# Changing an antibody Fv against a poplar DUF4371 protein

The starting design is an antibody Fv set against a largely helical site on a DUF4371 domain-containing protein from Populus. Every structure here is modeled, so every binding effect is a prediction rather than a measurement.

Target: MEDQMFQILRLSYDCLDDSGQQCFVYCALFDERHKIVKGVLIESFIKEGIIKEMSRQATLDNGHSILDRLENVCLLERIDGGSVVKMHDLLRDMVIQILDEYSLVTSIFINTIMHNFLNRLS

Starting design: VH: EVQLLESGPGLVKPSQTLSLTCTVSGGSVRNFFYLWSWIRQHPGKGLEWIGYIDAQEITVYNPSLKSRVAMSVDTSKNQFSLTLSSVTAADTAVYYCARYNILKPSSVIWGQGTLVTVSS VL: DIQMTQSPSSLSASVGDRVTIACRASQSIRNFLNWYQQKPGKAPKLLIYAASNLQSGVPSRFSGSGSGTDFTLTISSVRPEDFATYFCQQLYSPTWTFGQGTKVDIK

Computed backbone of the complex, before any changes:
């Protein structure tokens, strides 16, 4: 049961373009118990160069479009009327697997990047 | 679509500092998931990895070159750079910049390379 | 530091031959290995990533196998355009290393 669910969710991830995949993995950096305001998340995507800067409105629309795709394929959960998103624990486990399988870096390097990034967000 | 282009002097005198810049078009050096690398190749020899830098300027260098190497990122120009101090004829090589995506190994992108000759 | 050793350093082959190139790591690198092809005056071109995955646009006559310490690149039936130098690269350690290269020449 869990293996079949994991395979379905993994397929949804694999079908995303680079921006969608990067945005999804980036969301795993937030505490699993935190609900994330979409506006804050989109500003983080812009700051970290994950989405391309265009006009202010076009950039926000693109960020929301990416989040809508992630929600529509069940890689994020829509909360509070759609202004907030959350990532389920199973999906965080999938992100850890992705980082271990397809990353070009060792677990030590990933931990260093993620720790430095998380310290800047707090 | 994403392209990397190396630039810098083709001739450097011994004991001077070699400086190279890689200009990125069609993508951003700020992207959290990319590693920006320099690799060199002596004429008729193999590839030698020099180092990489991320958008937060965390660096890893080849231990054999670490004492002479520095790398940096300039987000305003969308560039990353290499300096190699105290050069000798042994540093004559073609220098490549490259982009690695830590989530997608298949997306390695190389620049065209630039020859740097160290000679009096 | 993880050393990558390729064998042979060079080989001669005729068109249609099966060519096999080995790459050995000084310690386990799991499957964090890339294979590159390089022609004179050109940047390296990625052929195989994660030891066995064929890069998009690379002919199916190329294949990669192995994990841990021992890896193989195979060209099932070599073509004139395959005469080049081939490099492996480990990406397991934070300090990346290349093999010394294998030159494949026409016989």
């Amino acid at each position: 049961m869990e293996d079949q669910m994991f395979q379905i969710l993994r397929l949804s991830y694999d079908c995303l373009d680079d921006s969608g995949q990067q945005c999804f993995v980036y969301c795993a950096l937030f505490d699993e118990r935190h609900k994330i305001v979409k506006g804050v998340l989109i500003e983080s995507f812009i700051k970290e160069g994950i989405i391309k800067e265009m006009s202010r409105q076009a950039t926000l629309d693109n960020g929301h479009s990416i989040l809508d795709r992630l929600e529509n394929v069940c890689l994020l959960e829509r909360i509070d009327g759609g202004s907030v998103v959350k990532m389920h624990d199973l999906l965080r486990d999938m992100v850890i697997q992705i980082l271990d399988e397809y990353s070009l870096v060792t677990s030590i390097f990933i931990n260093t990047i993620m720790h430095n990034f998380l310290n800047r967000l707090s | 679509e994403v392209q990397l282009l190396e630039s810098g002097p083709g001739l450097v005198k011994p004991s001077q500092t070699l400086s190279l810049t890689c200009t990125v078009s069609g993508g951003s050096v700020r992207n959290f998931f990319y590693l920006w690398s320099w690799i060199r190749q002596h004429p008729g020899k193999g590839l030698e990895w020099i180092g990489y830098i991320d958008a937060q300027e965390i660096t890893v260098y080849n231990p054999s070159l670490k004492s002479r190497v520095a790398m940096s990122v300039d987000t305003s120009k969308n560039q990353f750079s290499l300096t190699l101090s105290s050069v000798t004829a042994a540093d004559t090589a073609v220098y490549y910049c490259a982009r690695y995506n830590i989530l997608k190994p298949s997306s390695v992108i190389w620049g065209q390379g630039t020859l740097v000759t160290v000679s009096s | 530091d993880i050393q990558m050793t390729q064998s042979p350093s060079s080989l001669s082959a005729s068109v249609g031959d099966r060519v096999t190139i080995a790459c050995r790591a000084s310690q386990s690198i799991r499957n964090f290995l890339n294979w590159y092809q390089q022609k004179p005056g050109k940047a390296p071109k990625l052929l195989i990533y994660a030891a066995s995955n064929l890069q998009s646009g690379v002919p199916s006559r190329f294949s990669g196998s192995g994990s841990g310490t021992d890896f193989t690149l195979t060209i099932s039936s070599v073509r004139p355009e395959d005469f080049a130098t081939y490099f492996c690269q480990q990406l397991y350690s934070p300090t990346w290393t290349f093999g010394q290269g294998t030159k494949v020449d026409i016989k």

Numbering runs sequentially along each chain; binder residues are marked VH or VL, and unmarked residues are the target's. CDR-H1 lies against Gln22, Val25, Tyr26 and Ile50, while CDR-H3 and CDR-L3 meet at Leu104. VH Arg30 forms a salt bridge with Glu53, and VH Lys104 with Asp18. Each mutant is compared with the baseline, the best design so far.

## VH p.Asp54Ile

Q: VH Asp54, in CDR-H2, has no steady target contact. Is my colleague right to expect weaker binding from p.Asp54Ile?

A: No, predicted binding is stronger, and this becomes the baseline. Isoleucine reaches Phe109 and Ile113, a hydrophobic patch that probably suits it better than a carboxylate.

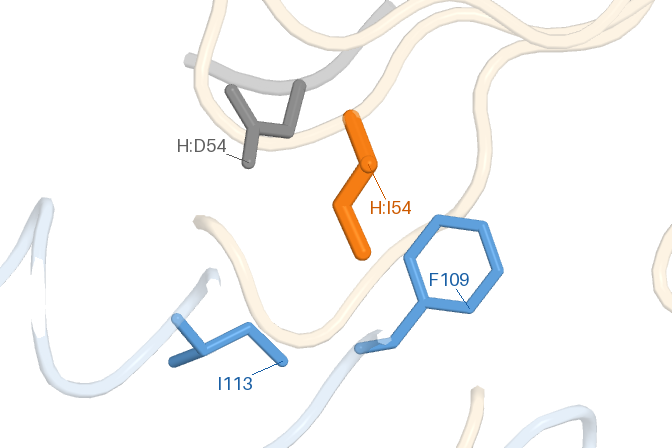
VH p.Asp54Ile near Phe109 and Ile113, with the old side chain gray, the new one orange and target residues blue. In every panel, a dashed line is a polar contact in that particular model; the discussion ignores those that don't recur across predictions.

## VH p.Phe32Leu

Q: VH Phe32, in CDR-H1, touches Tyr26, Glu48, Ile113 and Phe117. Would the models prefer p.Phe32Leu?

A: No, they rate the two about equally, so the baseline stays. Leucine trades Phe117 for Phe109, suggesting that nonpolar bulk can serve without a ring.

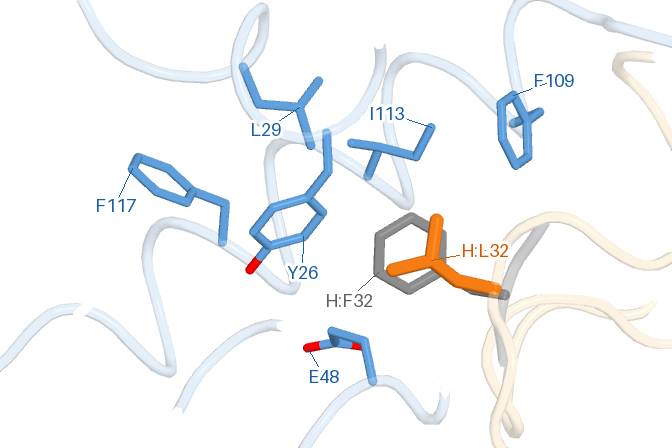
VH p.Phe32Leu among Tyr26, Glu48, Phe109, Ile113 and Phe117.

## VH p.Ser28Ala

Q: VH Ser28, in CDR-H1, rests against Gly49. Does p.Ser28Ala compromise predicted recognition?

A: No, it is essentially unaffected, and the baseline stands. Alanine loses that contact, which apparently contributes little.

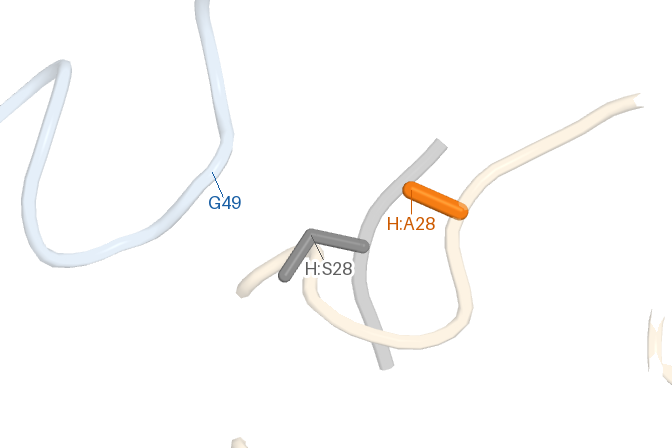
VH p.Ser28Ala near Gly49.

## VH p.Tyr34Leu

Q: VH Tyr34, in CDR-H1, hydrogen-bonds to Gln22. Should we expect p.Tyr34Leu to bind more poorly?

A: No, predicted binding is comparable, and serves as no reason to replace the baseline. Leucine makes no steady contact, but VH Phe32 gains Leu29 and a backbone hydrogen bond to Glu48, perhaps compensating.

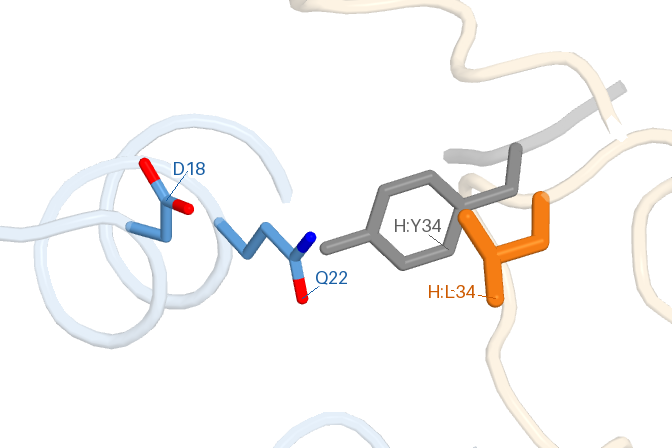
VH p.Tyr34Leu near Asp18 and Gln22.

## VH p.Phe32Ala/p.Leu103Ile and VL p.Arg30Ala

Q: VH Phe32 lies against Tyr26, Glu48, Ile113 and Phe117, VH Leu103 against Gln22 and Val25, and VL Arg30 grazes Asp100 and Ser103. Would this mutant be preferred?

A: No, the baseline is predicted to bind better. VH Ala32 only brushes the target, VH Ile103 adds Gln21, and VL Ala30 loses touch. Lost bulk at VH 32 is a plausible cause, though no change is isolated.

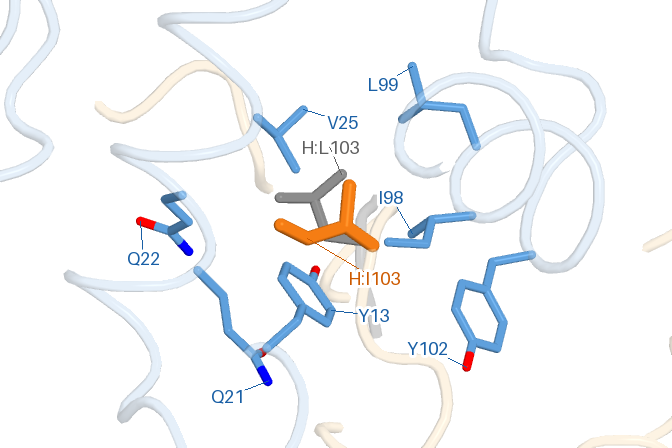
VH p.Leu103Ile near Gln21, Gln22 and Val25.

## VL p.Pro94Asn

Q: VL Pro94, in CDR-L3, has no steady contact in the baseline. Does p.Pro94Asn hurt recognition?

A: No, predicted recognition improves, and the change is kept. Asparagine meets Leu104 and Ile108, although VL Leu91 loses Leu104. Removing proline's backbone constraint may let the loop settle closer.

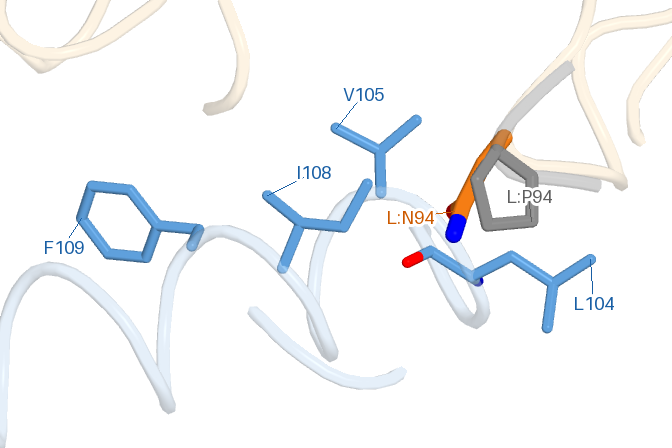
VL p.Pro94Asn near Leu104 and Ile108.

## VH p.Phe33Leu

Q: VH Phe33, in CDR-H1, touches Gln22, Val25, Tyr26, Ile50 and Phe109. Is my colleague right that p.Phe33Leu should weaken binding?

A: No, predicted binding is similar, and the baseline remains. Leucine retains only Gln22. New contacts from VH Arg30 to Lys47 and Glu48, and from VH Phe32 to Leu29, may offset the loss.

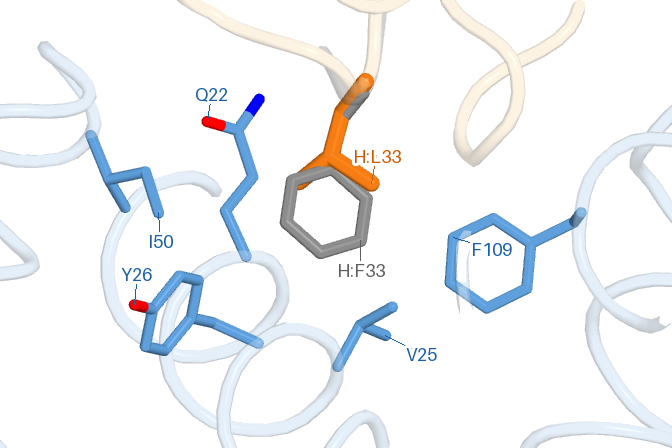
VH p.Phe33Leu among Gln22, Val25, Tyr26, Ile50 and Phe109.

## VH p.Phe33Leu/p.Leu35Ile and VL p.Phe32Thr

Q: VH Phe33 has those same contacts, VH Leu35 touches Val105, and VL Phe32, in CDR-L1, lies along Glu101, Tyr102 and Ser103. Would this combination be preferred?

A: Yes, it is predicted to bind better, and all three changes carry forward. VH Leu33 touches Gln22 and Phe109, VH Ile35 keeps Val105, and VL Thr32 keeps Ser103. VH Phe32 gains Leu29 and Ile50, and VH Ile54 gains Val105. Smaller side chains may let the interface reseat, but no single change can take the credit.

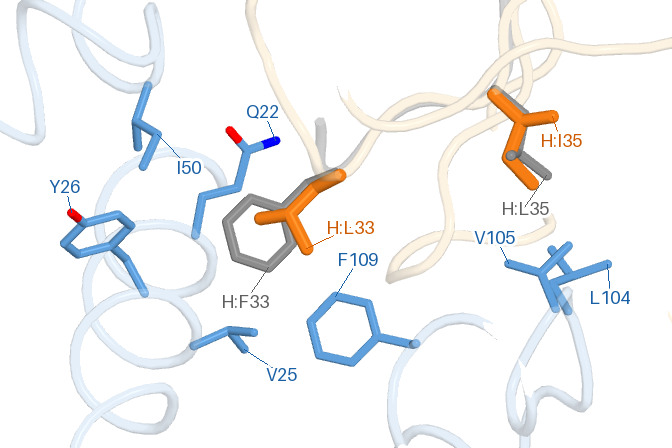
VH p.Phe33Leu/p.Leu35Ile near Gln22, Val105 and Phe109.

## VH p.Phe32Tyr/p.Glu57Asp/p.Ile102Glu

Q: VH Phe32 now sits among Tyr26, Leu29, Ile50 and Phe109, VH Glu57 forms a salt bridge with Arg120, and VH Ile102 touches Val105. Do these changes compromise recognition?

A: Yes, predicted recognition is far worse, and the baseline holds. The models cannot place this mutant reliably, so contacts offer no explanation. A hydroxyl or charge in nonpolar surroundings could be costly, as could a shorter reach toward Arg120.

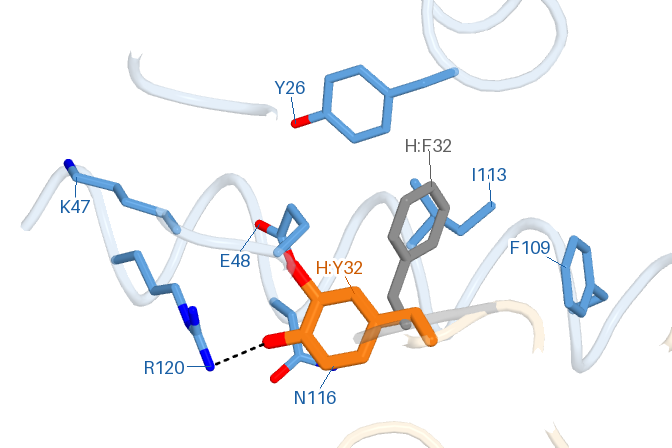
VH p.Phe32Tyr with Tyr26, Glu48, Phe109 and Ile113.

## VH p.Leu33Phe

Q: VH Leu33 touches Gln22 and Phe109. Is p.Leu33Phe expected to bind more poorly, as my colleague thinks?

A: Yes, far more poorly in the models, so leucine stays. The ring regains Val25, Tyr26 and Ile50, but VH Phe32 loses Ile50, VH Pro105 loses Leu104, and the Arg120 salt bridge disappears. The two residues performed alike earlier, so the ring probably conflicts with the arrangement favored by VH Ile35, VL Thr32 or both.

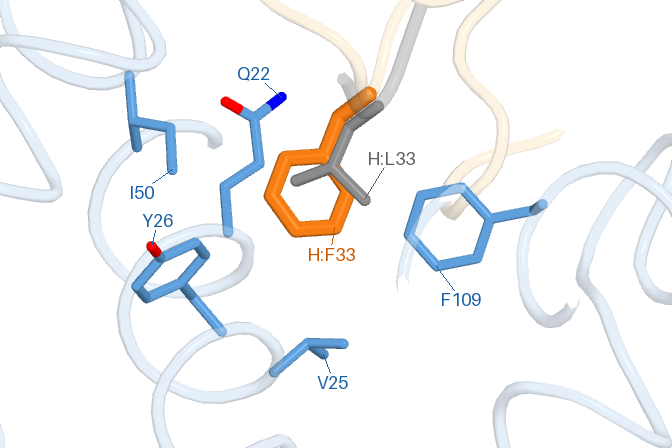
VH p.Leu33Phe among Gln22, Val25, Tyr26, Ile50 and Phe109.

## VH p.Leu33Arg

Q: Would p.Leu33Arg be preferred at this same spot between Gln22 and Phe109?

A: No, the baseline is predicted to bind far better. No dependable placement emerges, but a long, charged side chain probably suits this tight, largely nonpolar space poorly.

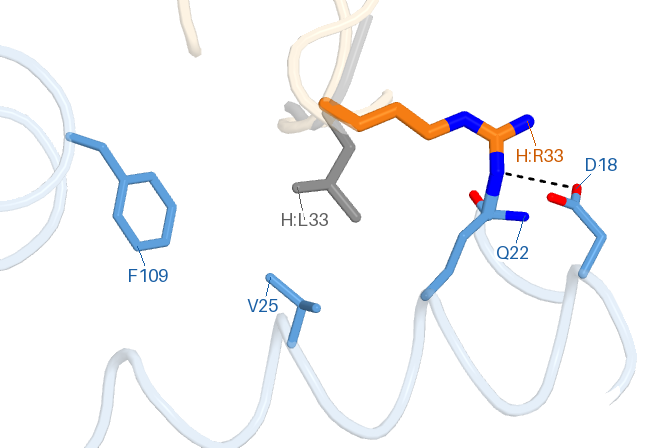
VH p.Leu33Arg near Asp18, Gln22, Val25 and Phe109.

## VL p.Tyr92Leu

Q: VL Tyr92, in CDR-L3, only grazes Ser103. Does p.Tyr92Leu compromise recognition?

A: No, predicted recognition is about the same, as is the glancing contact. The position seems peripheral, and the baseline is retained.

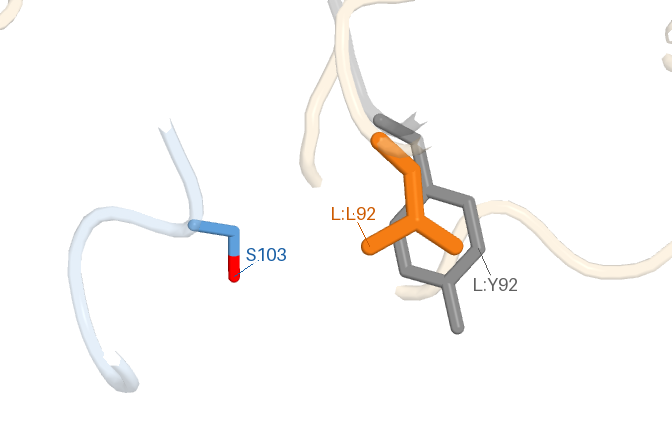
VL p.Tyr92Leu near Ser103.

## VH p.Tyr34Trp/p.Tyr52Phe and VL p.Tyr92Leu

Q: VH Tyr34 hydrogen-bonds to Gln22, VH Tyr52 touches Val105 and Ile108, and VL Tyr92 skims Ser103. Is my colleague right to expect poorer binding?

A: Yes, predicted binding is weaker, and the mutant is dropped. VH Trp34 loses the hydrogen bond, VH Phe52 and VL Leu92 keep their contacts, and VH Leu33 loses Phe109. The VL change was neutral alone, so suspicion falls on tryptophan's bulk or the missing VH 52 hydroxyl.

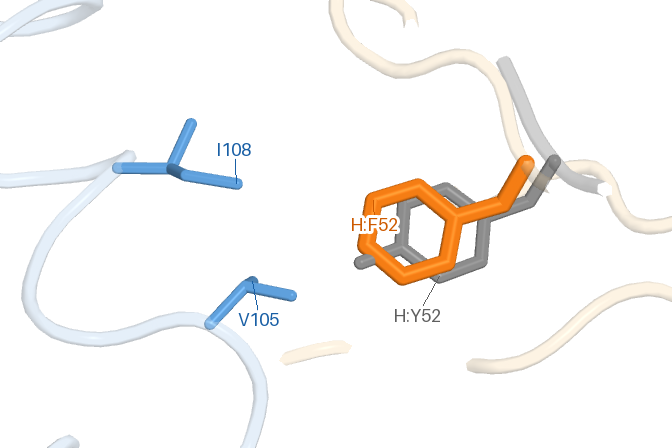
VH p.Tyr52Phe near Val105 and Ile108.

## VH p.Tyr34Phe

Q: Would p.Tyr34Phe, removing the hydroxyl from the VH tyrosine that hydrogen-bonds to Gln22, be preferred?

A: No, neither is predicted to bind appreciably better, so tyrosine stays. Phenylalanine only brushes Gln22, and the Arg120 salt bridge is lost. As with leucine here, the hydrogen bond looks dispensable.

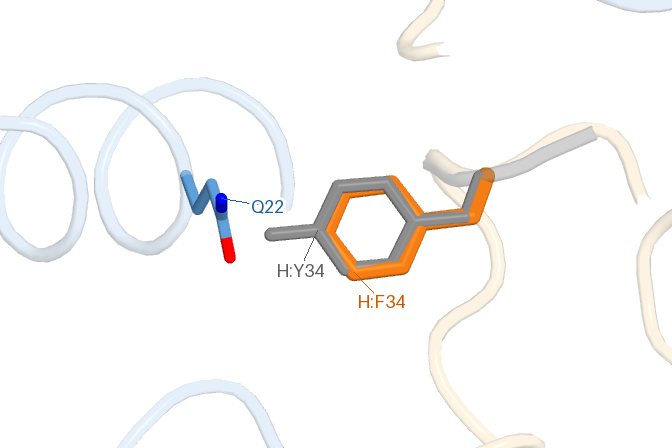
VH p.Tyr34Phe near Gln22.

## The resulting design

The best design carries VH p.Phe33Leu/p.Leu35Ile/p.Asp54Ile and VL p.Phe32Thr/p.Pro94Asn. It is predicted to bind far better than the starting design, with a confidently modeled interface.

Final design: VH: EVQLLESGPGLVKPSQTLSLTCTVSGGSVRNFLYIWSWIRQHPGKGLEWIGYIIAQEITVYNPSLKSRVAMSVDTSKNQFSLTLSSVTAADTAVYYCARYNILKPSSVIWGQGTLVTVSS VL: DIQMTQSPSSLSASVGDRVTIACRASQSIRNTLNWYQQKPGKAPKLLIYAASNLQSGVPSRFSGSGSGTDFTLTISSVRPEDFATYFCQQLYSNTWTFGQGTKVDIK

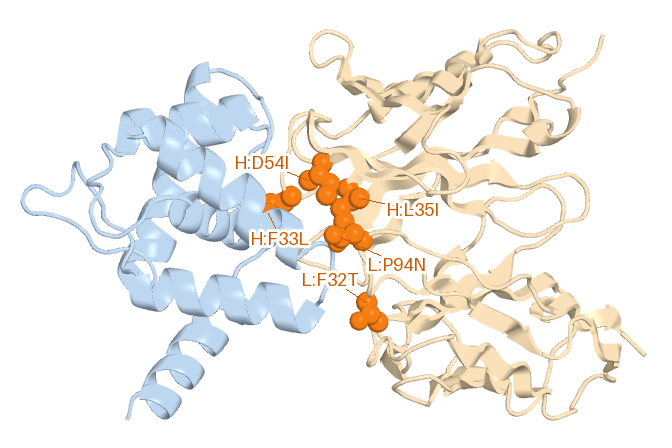
The final complex, with the target pale blue, the binder pale orange and side chains that differ from the start as orange spheres.

## What this target wants

The predictions favor nonpolar coverage of the stretch from Leu104 to Ile113. Isoleucines at VH 35, 54, 58 and 102 supply much of it, alongside VH Tyr52 and Pro105. Isoleucine over aspartate at VH 54, and asparagine over proline at VL 94, each help on their own.

In CDR-H1, the models favor a sizable hydrophobic residue at VH 32, facing Tyr26, Leu29 and Ile50, and leucine at VH 33 when paired with VH Ile35 and VL Thr32. Polar anchors complete the site: VH Arg30 with Glu53, VH Asn31 with Gln22, and VH Lys104 with Asp18, though none was varied. VH 28, VH 34 and VL 92 tolerate the modest changes tried alone.

In this setting, the predictions argue against phenylalanine or arginine at VH 33. Alanine or tyrosine at VH 32, tryptophan at VH 34 and glutamate at VH 102 deserve caution, though each appears only within a losing combination.